Target (UniProt Q10081): MSNLEFVYKYFNSLDVKELYDIYLLRTNVFVVEQKCAYPEVDEIDLKCGHLMLRNANGKLVAYARLIPEQQQTVRIGRVVVDPDERKNGYGRKLMLQALETSKQEFSSSKTFVLSSQEYAQPLYRSVGFKKCSDAYLEDGIPHVEMRLEL

Starting antibody Fv: VH: QVQLVQSGAEVKKPGSSVKVSCKASGYTFTSYWMHWVRQAPGQGLEWIGSIDPSDSSTDYNQKFKGRATITADKSTSTAYMELSSLRSEDTAVYYCAREGYTMFDTPFDYWGQGTLVTVSS VL: QIQLTQSPSSLSASVGDRVTITCSASQYILYMFWYQQKPGKAPKAWIYGASELESGVPSRFSGSGSGTDYTLTISSLQPEDFATYYCQQYFSYPLTFGGGTKVEIK

Predicted complex (target, then binder):
């Protein structure tokens, strides 16, 4: 079993290499692979936590951002797994760690939310999220809101 | 091992109903959505609908809404699909299929053996 | 709803041939999924995420494509590959499948 390391940092604590790795992974999947022509980097990045999963070689293999919202809620976004690292269970491991890290970093958190592409729902269901909206378009792609209550 | 075992073949008359069962084992039944897909003889695959066994919420292909009823029994780990007002074009093999739980699995990772429903008069 | 058009609907090929199957979506989708079905059997998961092989799928299979146009390729056809192949989308509900491509012995 390969050694895996989770690293969590607020934006201001990221070093430049970490930021580079995050944006390389996000743009390669969301912009290049998915061919979604919308602004990938946004101002939310400046005000949230960044959860990184690295393998034993130091490669960033999965990532999510954790966004505190009102009413004891954390939004999980930009969930991504490196294309060459798929089918290793890293998406589920990342989501489980996102929940644990959120409880530690946002000690009053009780509700977790995300906006899921339709095909991605099975991952989030596997860790306890449930669909809580009808489909809506985000940049031309169908999404549903999903929620997990503690 | 994940297994989905379906009820046996049925012969039905037009206008009647059929209820096909799908018993799941080898995993936590309430953690995965169950889907129903049919295949008419010599034809392709057609999605009927799905159920979340944890709370019985359902989605249906509009083509079958009003005729198809998908249910689940948590105590027996069994999903059901009932199709009413049967017609000859409903003759098909009916499959249950489990939704894979990661975004990078094929959506239907395990399938039942299929149940042939023949509608003839 | 999203229509998936597979081409060809059937083909005859010899062992060792290179086989290409196409699947075209009626609109942009993110990923295509593929199933193999042998006569009298349930479909089996085969290719996910457009290009990734399921466990136990031989490396002679490959998937490619993006947007509306996707392919499944068998680089050197083997006797066990004679089957019907279906594409499937999970971009929006209702979930839909292609009409299938039957690969037969020449």
């Amino acid at each position: 079993m390969s050694n895996l390391e989770f690293v969590y940092k607020y934006f201001n604590s990221l070093d430049v290499k970490e930021l580079y790795d995050i944006y390389l992974l996000r743009t390669n999947v969301f912009v290049v692979e998915q061919k979604c022509a919308y602004p990938e980097v946004d101002e939310i990045d400046l005000k949230c936590g960044h959860l990184m999963l690295r393998n034993a070689n130091g490669k960033l293999v999965a990532y999510a951002r954790l966004i505190p919202e009102q009413q004891q809620t954390v939004r999980i976004g930009r969930v991504v797994v490196d294309p060459d690292e798929r089918k290793n269970g890293y998406g589920r491991k990342l989501m489980l760690q996102a929940l644990e890290t959120s409880k530690q970093e946002f000690s009053s958190s009780k509700t977790f939310v995300l906006s899921s592409q339709e095909y991605a729902q099975p991952l989030y269901r596997s860790v306890g999220f449930k669909k809580c909206s009808d489909a809506y378009l985000e940049d031309g792609i169908p999404h549903v809101e999903m929620r997990l209550e503690l | 091992q994940v297994q989905l075992v379906q009820s046996g073949a049925e012969v039905k008359k037009p206008g009647s109903s059929v209820k096909v069962s799908c018993k799941a084992s080898g995993y936590t039944f309430t953690s995965y959505w169950m889907h129903w897909v049919r295949q008419a003889p010599g034809q392709g695959l057609e999605w009927i609908g799905s159920i979340d066994p944890s709370d019985s919420s359902t989605d249906y292909n509009q083509k079958f809404k009003g005729r198809a009823t998908i249910t689940a029994d948590k105590s027996t780990s069994t999903a059901y699909m009932e199709l009413s007002s049967l017609r000859s074009e409903d003759t098909a093999v009916y499959y249950c299929a489990r939704e894979g739980y990661t975004m990078f699995d094929t959506p239907f990772d395990y399938w039942g053996q299929g149940t042939l429903v023949t509608v003839s008069s | 709803q999203i229509q998936l058009t597979q081409s060809p609907s059937s083909l005859s090929a010899s062992v060792g041939d290179r086989v290409t199957i196409t699947c075209s979506a009626s609109q942009y989708i993110l990923y295509m999924f593929w199933y193999q079905q042998k006569p009298g059997k349930a479909p089996k998961a085969w290719i996910y995420g457009a290009s990734e092989l399921e466990s136990g799928v031989p490396s002679r299979f490959s998937g490619s494509g993006s947007g509306t146009d996707y392919t499944l390729t068998i680089s050197s056809l083997q006797p066990e590959d004679f089957a019907t192949y279906y594409c499937q989308q999970y971009f929006s509900y209702p979930l839909t499948f292609g009409g299938g491509t039957k690969v037969e012995i020449k």

Binder residues carry H: for the heavy chain or L: for the light chain, and target residues have no prefix. Numbering is sequential along each chain. Every structure and binding change here comes from computational prediction, with nothing measured at the bench.

The site mixes charged and nonpolar surface. In the starting model, heavy-chain acids pair with R125, K130 and K131, while CDR-H3 lies against the helical residues Y119, P122 and L123 and reaches the loop at R86 and K87. The light chain covers E33 to K35, Q117 to Y119, and the strand residues I141 and P142.

## Candidate 1: H:S50E

H:S50E is computed to be favorable. The CDR-H2 serine has no consistent contact with the target, whereas the longer glutamate forms a salt bridge with R125. That arginine already pairs with H:E99 and appears to have room for a second acid. This candidate becomes the baseline, the design on which further edits are made.

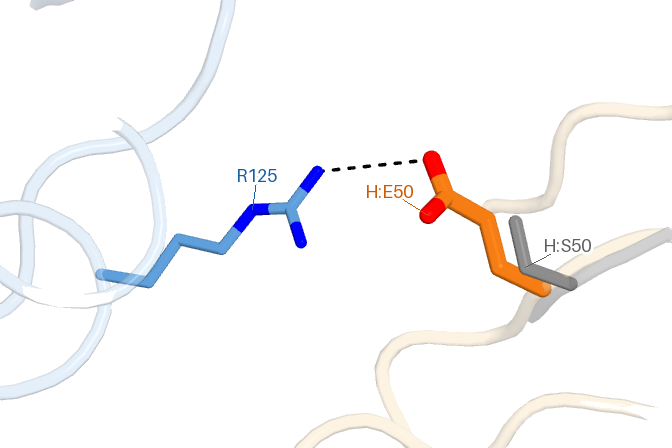
H:S50E beside target R125, with the old side chain in gray, the new one in orange and the target in blue. Each close-up shows one of several predicted models, with close polar atoms joined by dashes; the discussion ignores those that don't recur across predictions.

## Candidate 2: H:W33K

With H:W33K, predicted affinity falls sharply. The CDR-H1 tryptophan rests against R125, and the lysine variant cannot be placed reliably on the target. Trading a broad aromatic face for a positive charge beside an arginine plausibly costs packing and adds repulsion. The baseline stands.

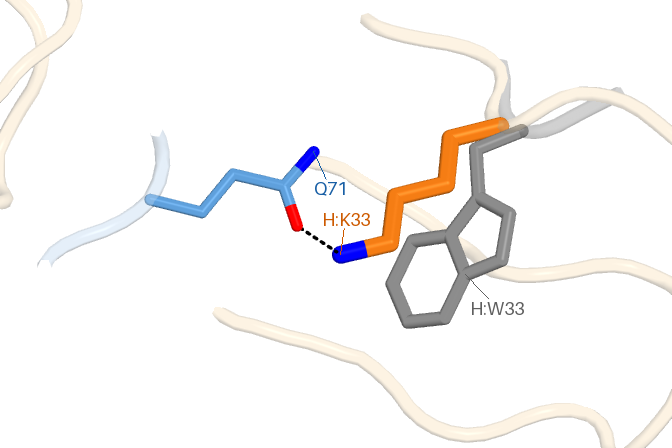
H:W33K with target Q71, the old binder superimposed on the new pose.

## Candidate 3: H:D59Y and L:Y90E

The pair H:D59Y and L:Y90E underperforms badly in silico. In the baseline, H:D59 of CDR-H2 forms a salt bridge with K131, while L:Y90 of CDR-L3 lies against E118 and Y119 and shares a backbone hydrogen bond with Y119. The new pose is too uncertain to interpret, and the loss cannot be assigned to either edit. Both are dropped.

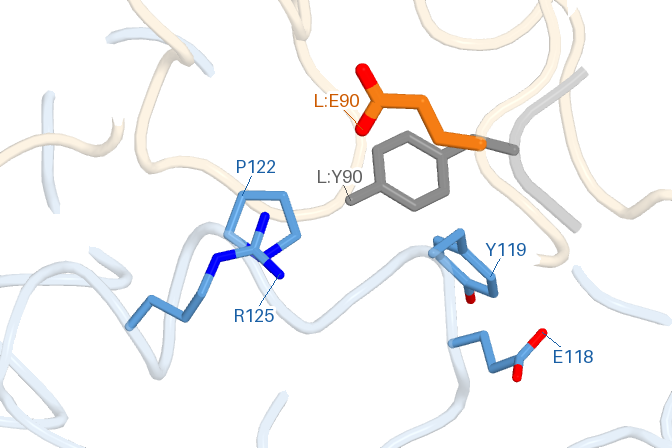
L:Y90E with target E118, Y119, P122 and R125.

## Candidate 4: L:Y90N

The predicted effect of L:Y90N alone is strongly negative, and the tyrosine stays. No dependable pose emerges. Asparagine could in principle keep the backbone hydrogen bond, so the likely loss is the ring's packing against E118 and Y119. Removing that ring may also account for candidate 3, though H:D59Y is not thereby shown to be harmless.

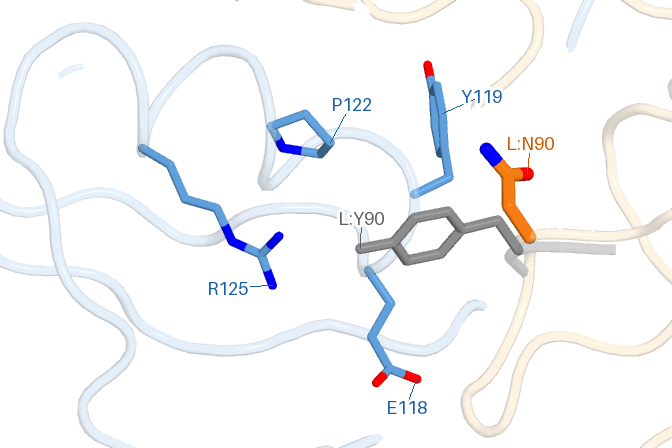
L:Y90N with target E118, Y119, P122 and R125.

## Candidate 5: H:F104Y and L:L30M

Together, H:F104Y and L:L30M outperform the baseline in silico. In CDR-H3, tyrosine keeps the phenylalanine's contacts with V81 and R86 and adds a hydrogen bond to the V81 backbone. In CDR-L1, methionine stays on Q34 and touches I141 in place of Y119. H:M103 also gains contact with V79. The new hydrogen bond is an appealing explanation, but neither edit is tested alone. Both carry forward.

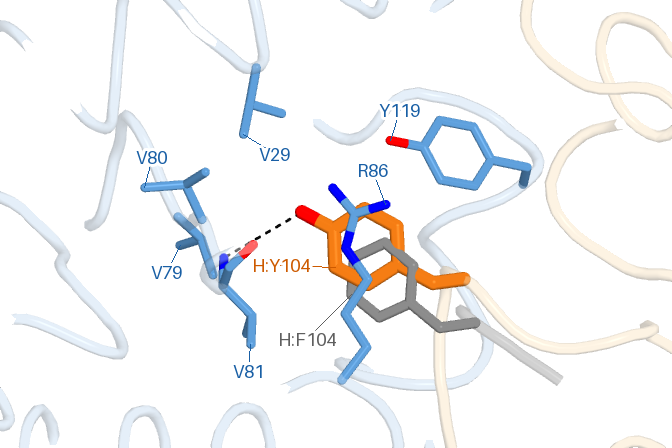
H:F104Y among target V29, V79, V80, V81, R86 and Y119.

## Candidate 6: H:W33Y

H:W33Y leaves predicted affinity essentially unchanged. Tyrosine lies against R125 as tryptophan does, and L:M30 picks up Y119. Set beside the lysine result, this suggests that either aromatic face suits the flat charged group of the arginine. The baseline keeps tryptophan.

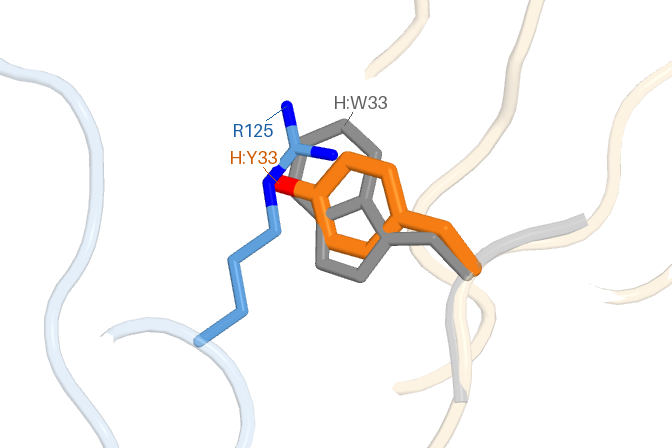
H:W33Y beside target R125.

## Candidate 7: H:E99Q and L:M30L

Combining H:E99Q with L:M30L is computed to be highly unfavorable, so neither is kept. In the baseline, H:E99 of CDR-H3 contacts P122 and pairs with R125, while L:M30 touches Q34 and I141. The variant has no trustworthy pose. Since earlier designs dock with leucine at L:30, suspicion falls on the lost charge at H:99, although this pair does not isolate it.

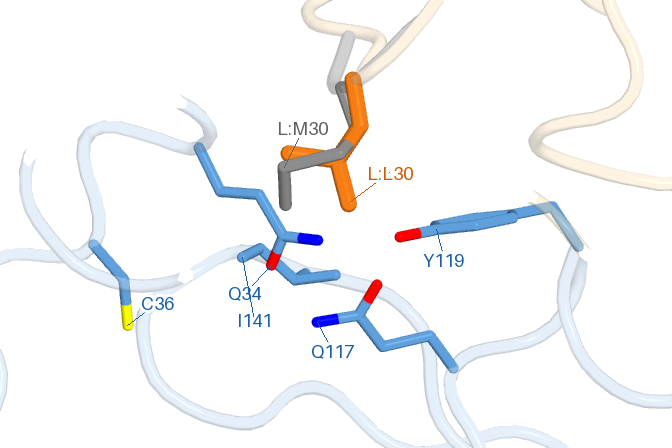
L:M30L with target Q34, C36, Q117, Y119 and I141.

## Candidate 8: H:T102E

With H:T102E, predicted affinity rises markedly. The CDR-H3 threonine only grazes P122, but glutamate lies along K87 and hydrogen bonds to the backbone of K87 and G89. Backbone amides are good partners for a carboxylate, and this anchor seems to outweigh the contacts H:M103 loses with Y119 and A120. The edit joins the baseline.

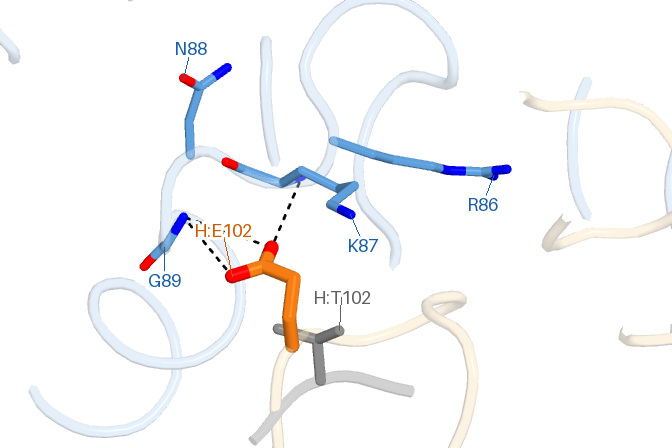
H:T102E beside target R86, K87, N88 and G89.

## Candidate 9: L:Y28S

The predicted effect of L:Y28S is neutral. The CDR-L1 tyrosine hydrogen bonds to the Q34 backbone, while serine makes no lasting contact. The links from H:S54 to K130, H:D59 to K131 and L:M30 to I141 also disappear. The contacts do not explain why these losses cost so little. The edit is not adopted.

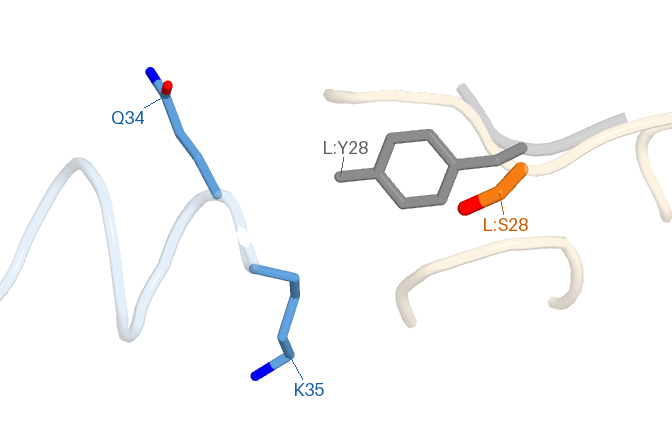
L:Y28S with target Q34 and K35.

## Candidate 10: H:M103Y

H:M103Y slightly underperforms in silico and is set aside. The CDR-H3 methionine now touches only L123. Tyrosine adds V79, V81, Y119 and A120, along with a hydrogen bond to the V79 backbone. However, the salt bridges from H:E50 to R125 and H:D59 to K131 are lost, as is the contact of L:Y90 with P122. Fitting the hydroxyl may shift the binder enough to offset the extra packing.

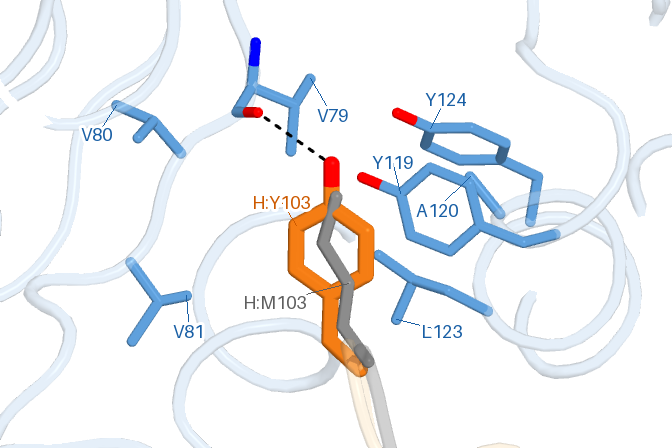
H:M103Y among target V79, V80, V81, Y119, A120, L123 and Y124.

## Candidate 11: H:M103L

H:M103L is computed to be about even with the baseline. Leucine keeps L123 and adds A120. Elsewhere, L:A50 meets E33 and H:S54 loses its hydrogen bond to K130. An aliphatic side chain of similar size apparently fills this space no better, and the edit is not carried forward.

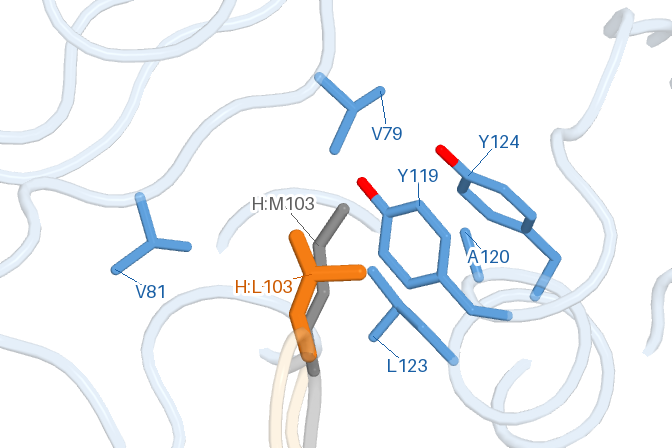
H:M103L among target V79, V81, Y119, A120, L123 and Y124.

## Candidate 12: H:M103F

For H:M103F, the predicted effect is slightly positive. Phenylalanine extends the contact from L123 alone to V79, V81, G91 and A120, without the salt bridge losses seen with tyrosine. This largely nonpolar pocket seems to have a mild preference for a ring with no hydroxyl. The baseline takes the edit.

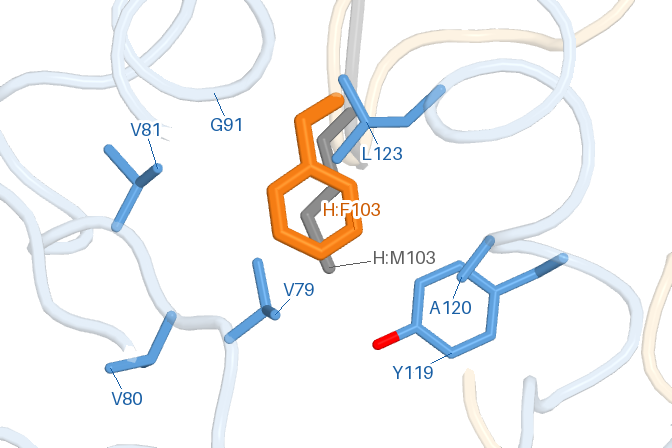
H:M103F among target V79, V80, V81, G91, Y119, A120 and L123.

## Candidate 13: L:F91V

Predicted affinity holds steady with L:F91V. The CDR-L3 phenylalanine covers I141 and P142, and valine keeps only P142. New contacts from L:Y28 to I141, L:M30 to C36 and L:A50 to E33 may compensate. The ring looks dispensable, but the baseline is unchanged.

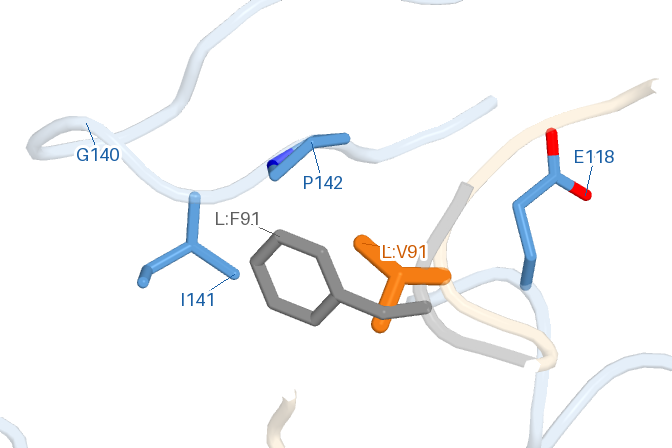
L:F91V with target E118, G140, I141 and P142.

## Candidate 14: H:Y104M

H:Y104M underperforms by a wide margin in silico. Methionine still reaches R86 and Y119 but gives up both the packing and the hydrogen bond at V81. H:E102 also loses its bond to the K87 backbone, and H:F103 loses V79 and G91. The tyrosine, which is retained, probably helps seat its CDR-H3 neighbors.

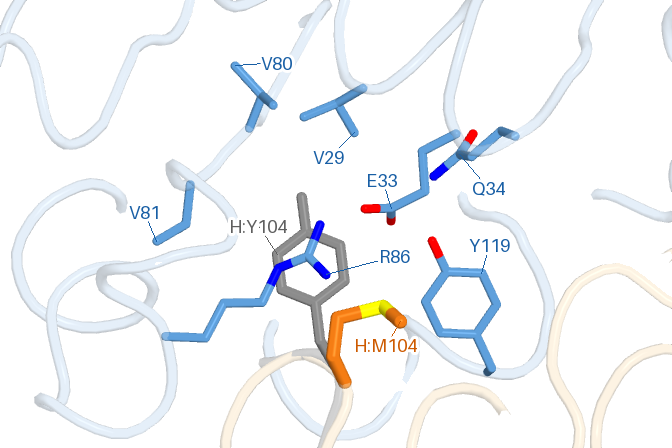
H:Y104M among target V29, E33, Q34, V80, V81, R86 and Y119.

## Candidate 15: L:F91T

L:F91T is computed to be slightly favorable and enters the baseline. Threonine gives up the ring's packing against I141 and P142 and only brushes E118 and P142, while L:Y28 gains I141. Valine allows that same gain with no benefit, so the contacts do not clearly explain the small improvement.

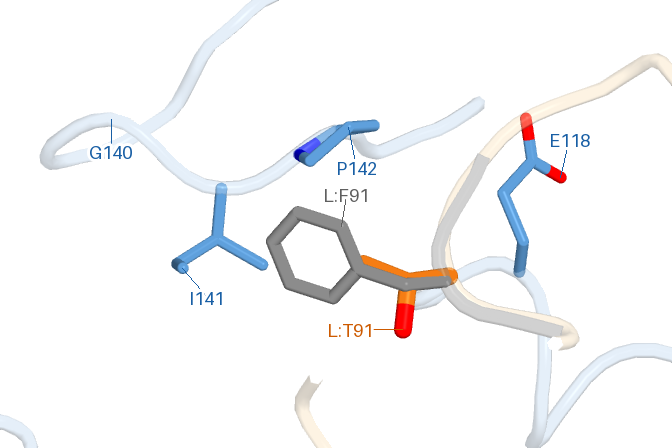
L:F91T with target E118, G140, I141 and P142.

## Candidate 16: H:Y104D

With H:Y104D, predicted affinity falls steeply. Aspartate forms a salt bridge with R86 and a hydrogen bond to Y119, and new contacts link H:S54 to K130, H:F103 to V80 and L:Y31 to R86. Yet the hold on V81 is gone, along with the links from H:E102 to the K87 backbone, H:F103 to G91 and H:D59 to K131. As with methionine, losing V81 appears to unsettle the loop, and the added charge pair does not make up for it. The edit is discarded.

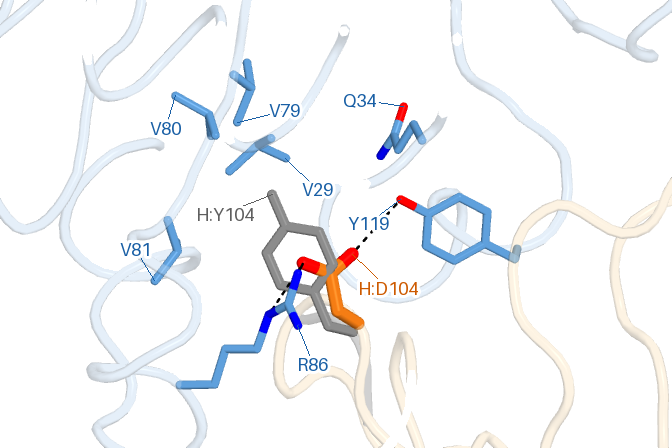
H:Y104D among target V29, Q34, V79, V80, V81, R86 and Y119.

## The resulting design

The best design carries H:S50E, H:T102E, H:M103F, H:F104Y, L:L30M and L:F91T. It far outperforms the start in silico, and its interface is modelled with confidence.

Final Fv: VH: QVQLVQSGAEVKKPGSSVKVSCKASGYTFTSYWMHWVRQAPGQGLEWIGEIDPSDSSTDYNQKFKGRATITADKSTSTAYMELSSLRSEDTAVYYCAREGYEFYDTPFDYWGQGTLVTVSS VL: QIQLTQSPSSLSASVGDRVTITCSASQYIMYMFWYQQKPGKAPKAWIYGASELESGVPSRFSGSGSGTDYTLTISSLQPEDFATYYCQQYTSYPLTFGGGTKVEIK

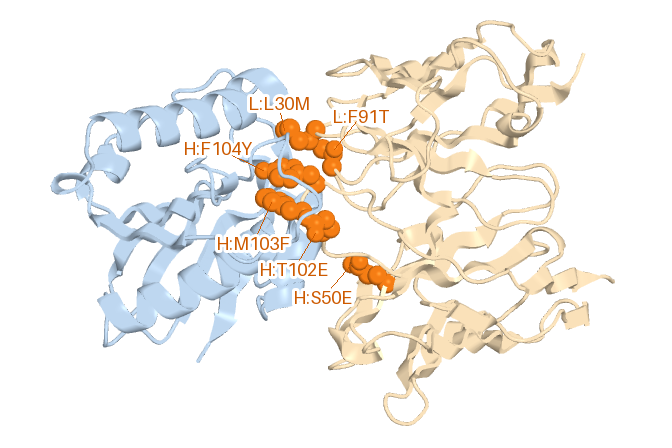
The whole final complex, with the target in pale blue, the binder in pale orange and the side chains that differ from the start as orange spheres.

## What this target wants from a binder

The predictions favor a CDR-H3 that grips the target's loop backbone and fills the pocket beside it. That means glutamate at H:102 for K87 and G89, tyrosine at H:104 for V81, and a nonpolar residue at H:103, where phenylalanine has a slight edge.

Around R125, they favor acids at H:50 and probably H:99, with tryptophan or tyrosine at H:33. On the light chain, they favor tyrosine at L:90 against E118 and Y119. L:28 and L:91 tolerate smaller side chains, with threonine marginally preferred at L:91, while methionine at L:30 is supported only by paired edits.

The changes to avoid, by these predictions, are lysine at H:33, a small polar or acidic residue at L:90, methionine or aspartate at H:104, and probably a neutral residue at H:99. Extra contacts are a poor guide to predicted affinity when they come at the expense of the anchors on V81, K87 and R125.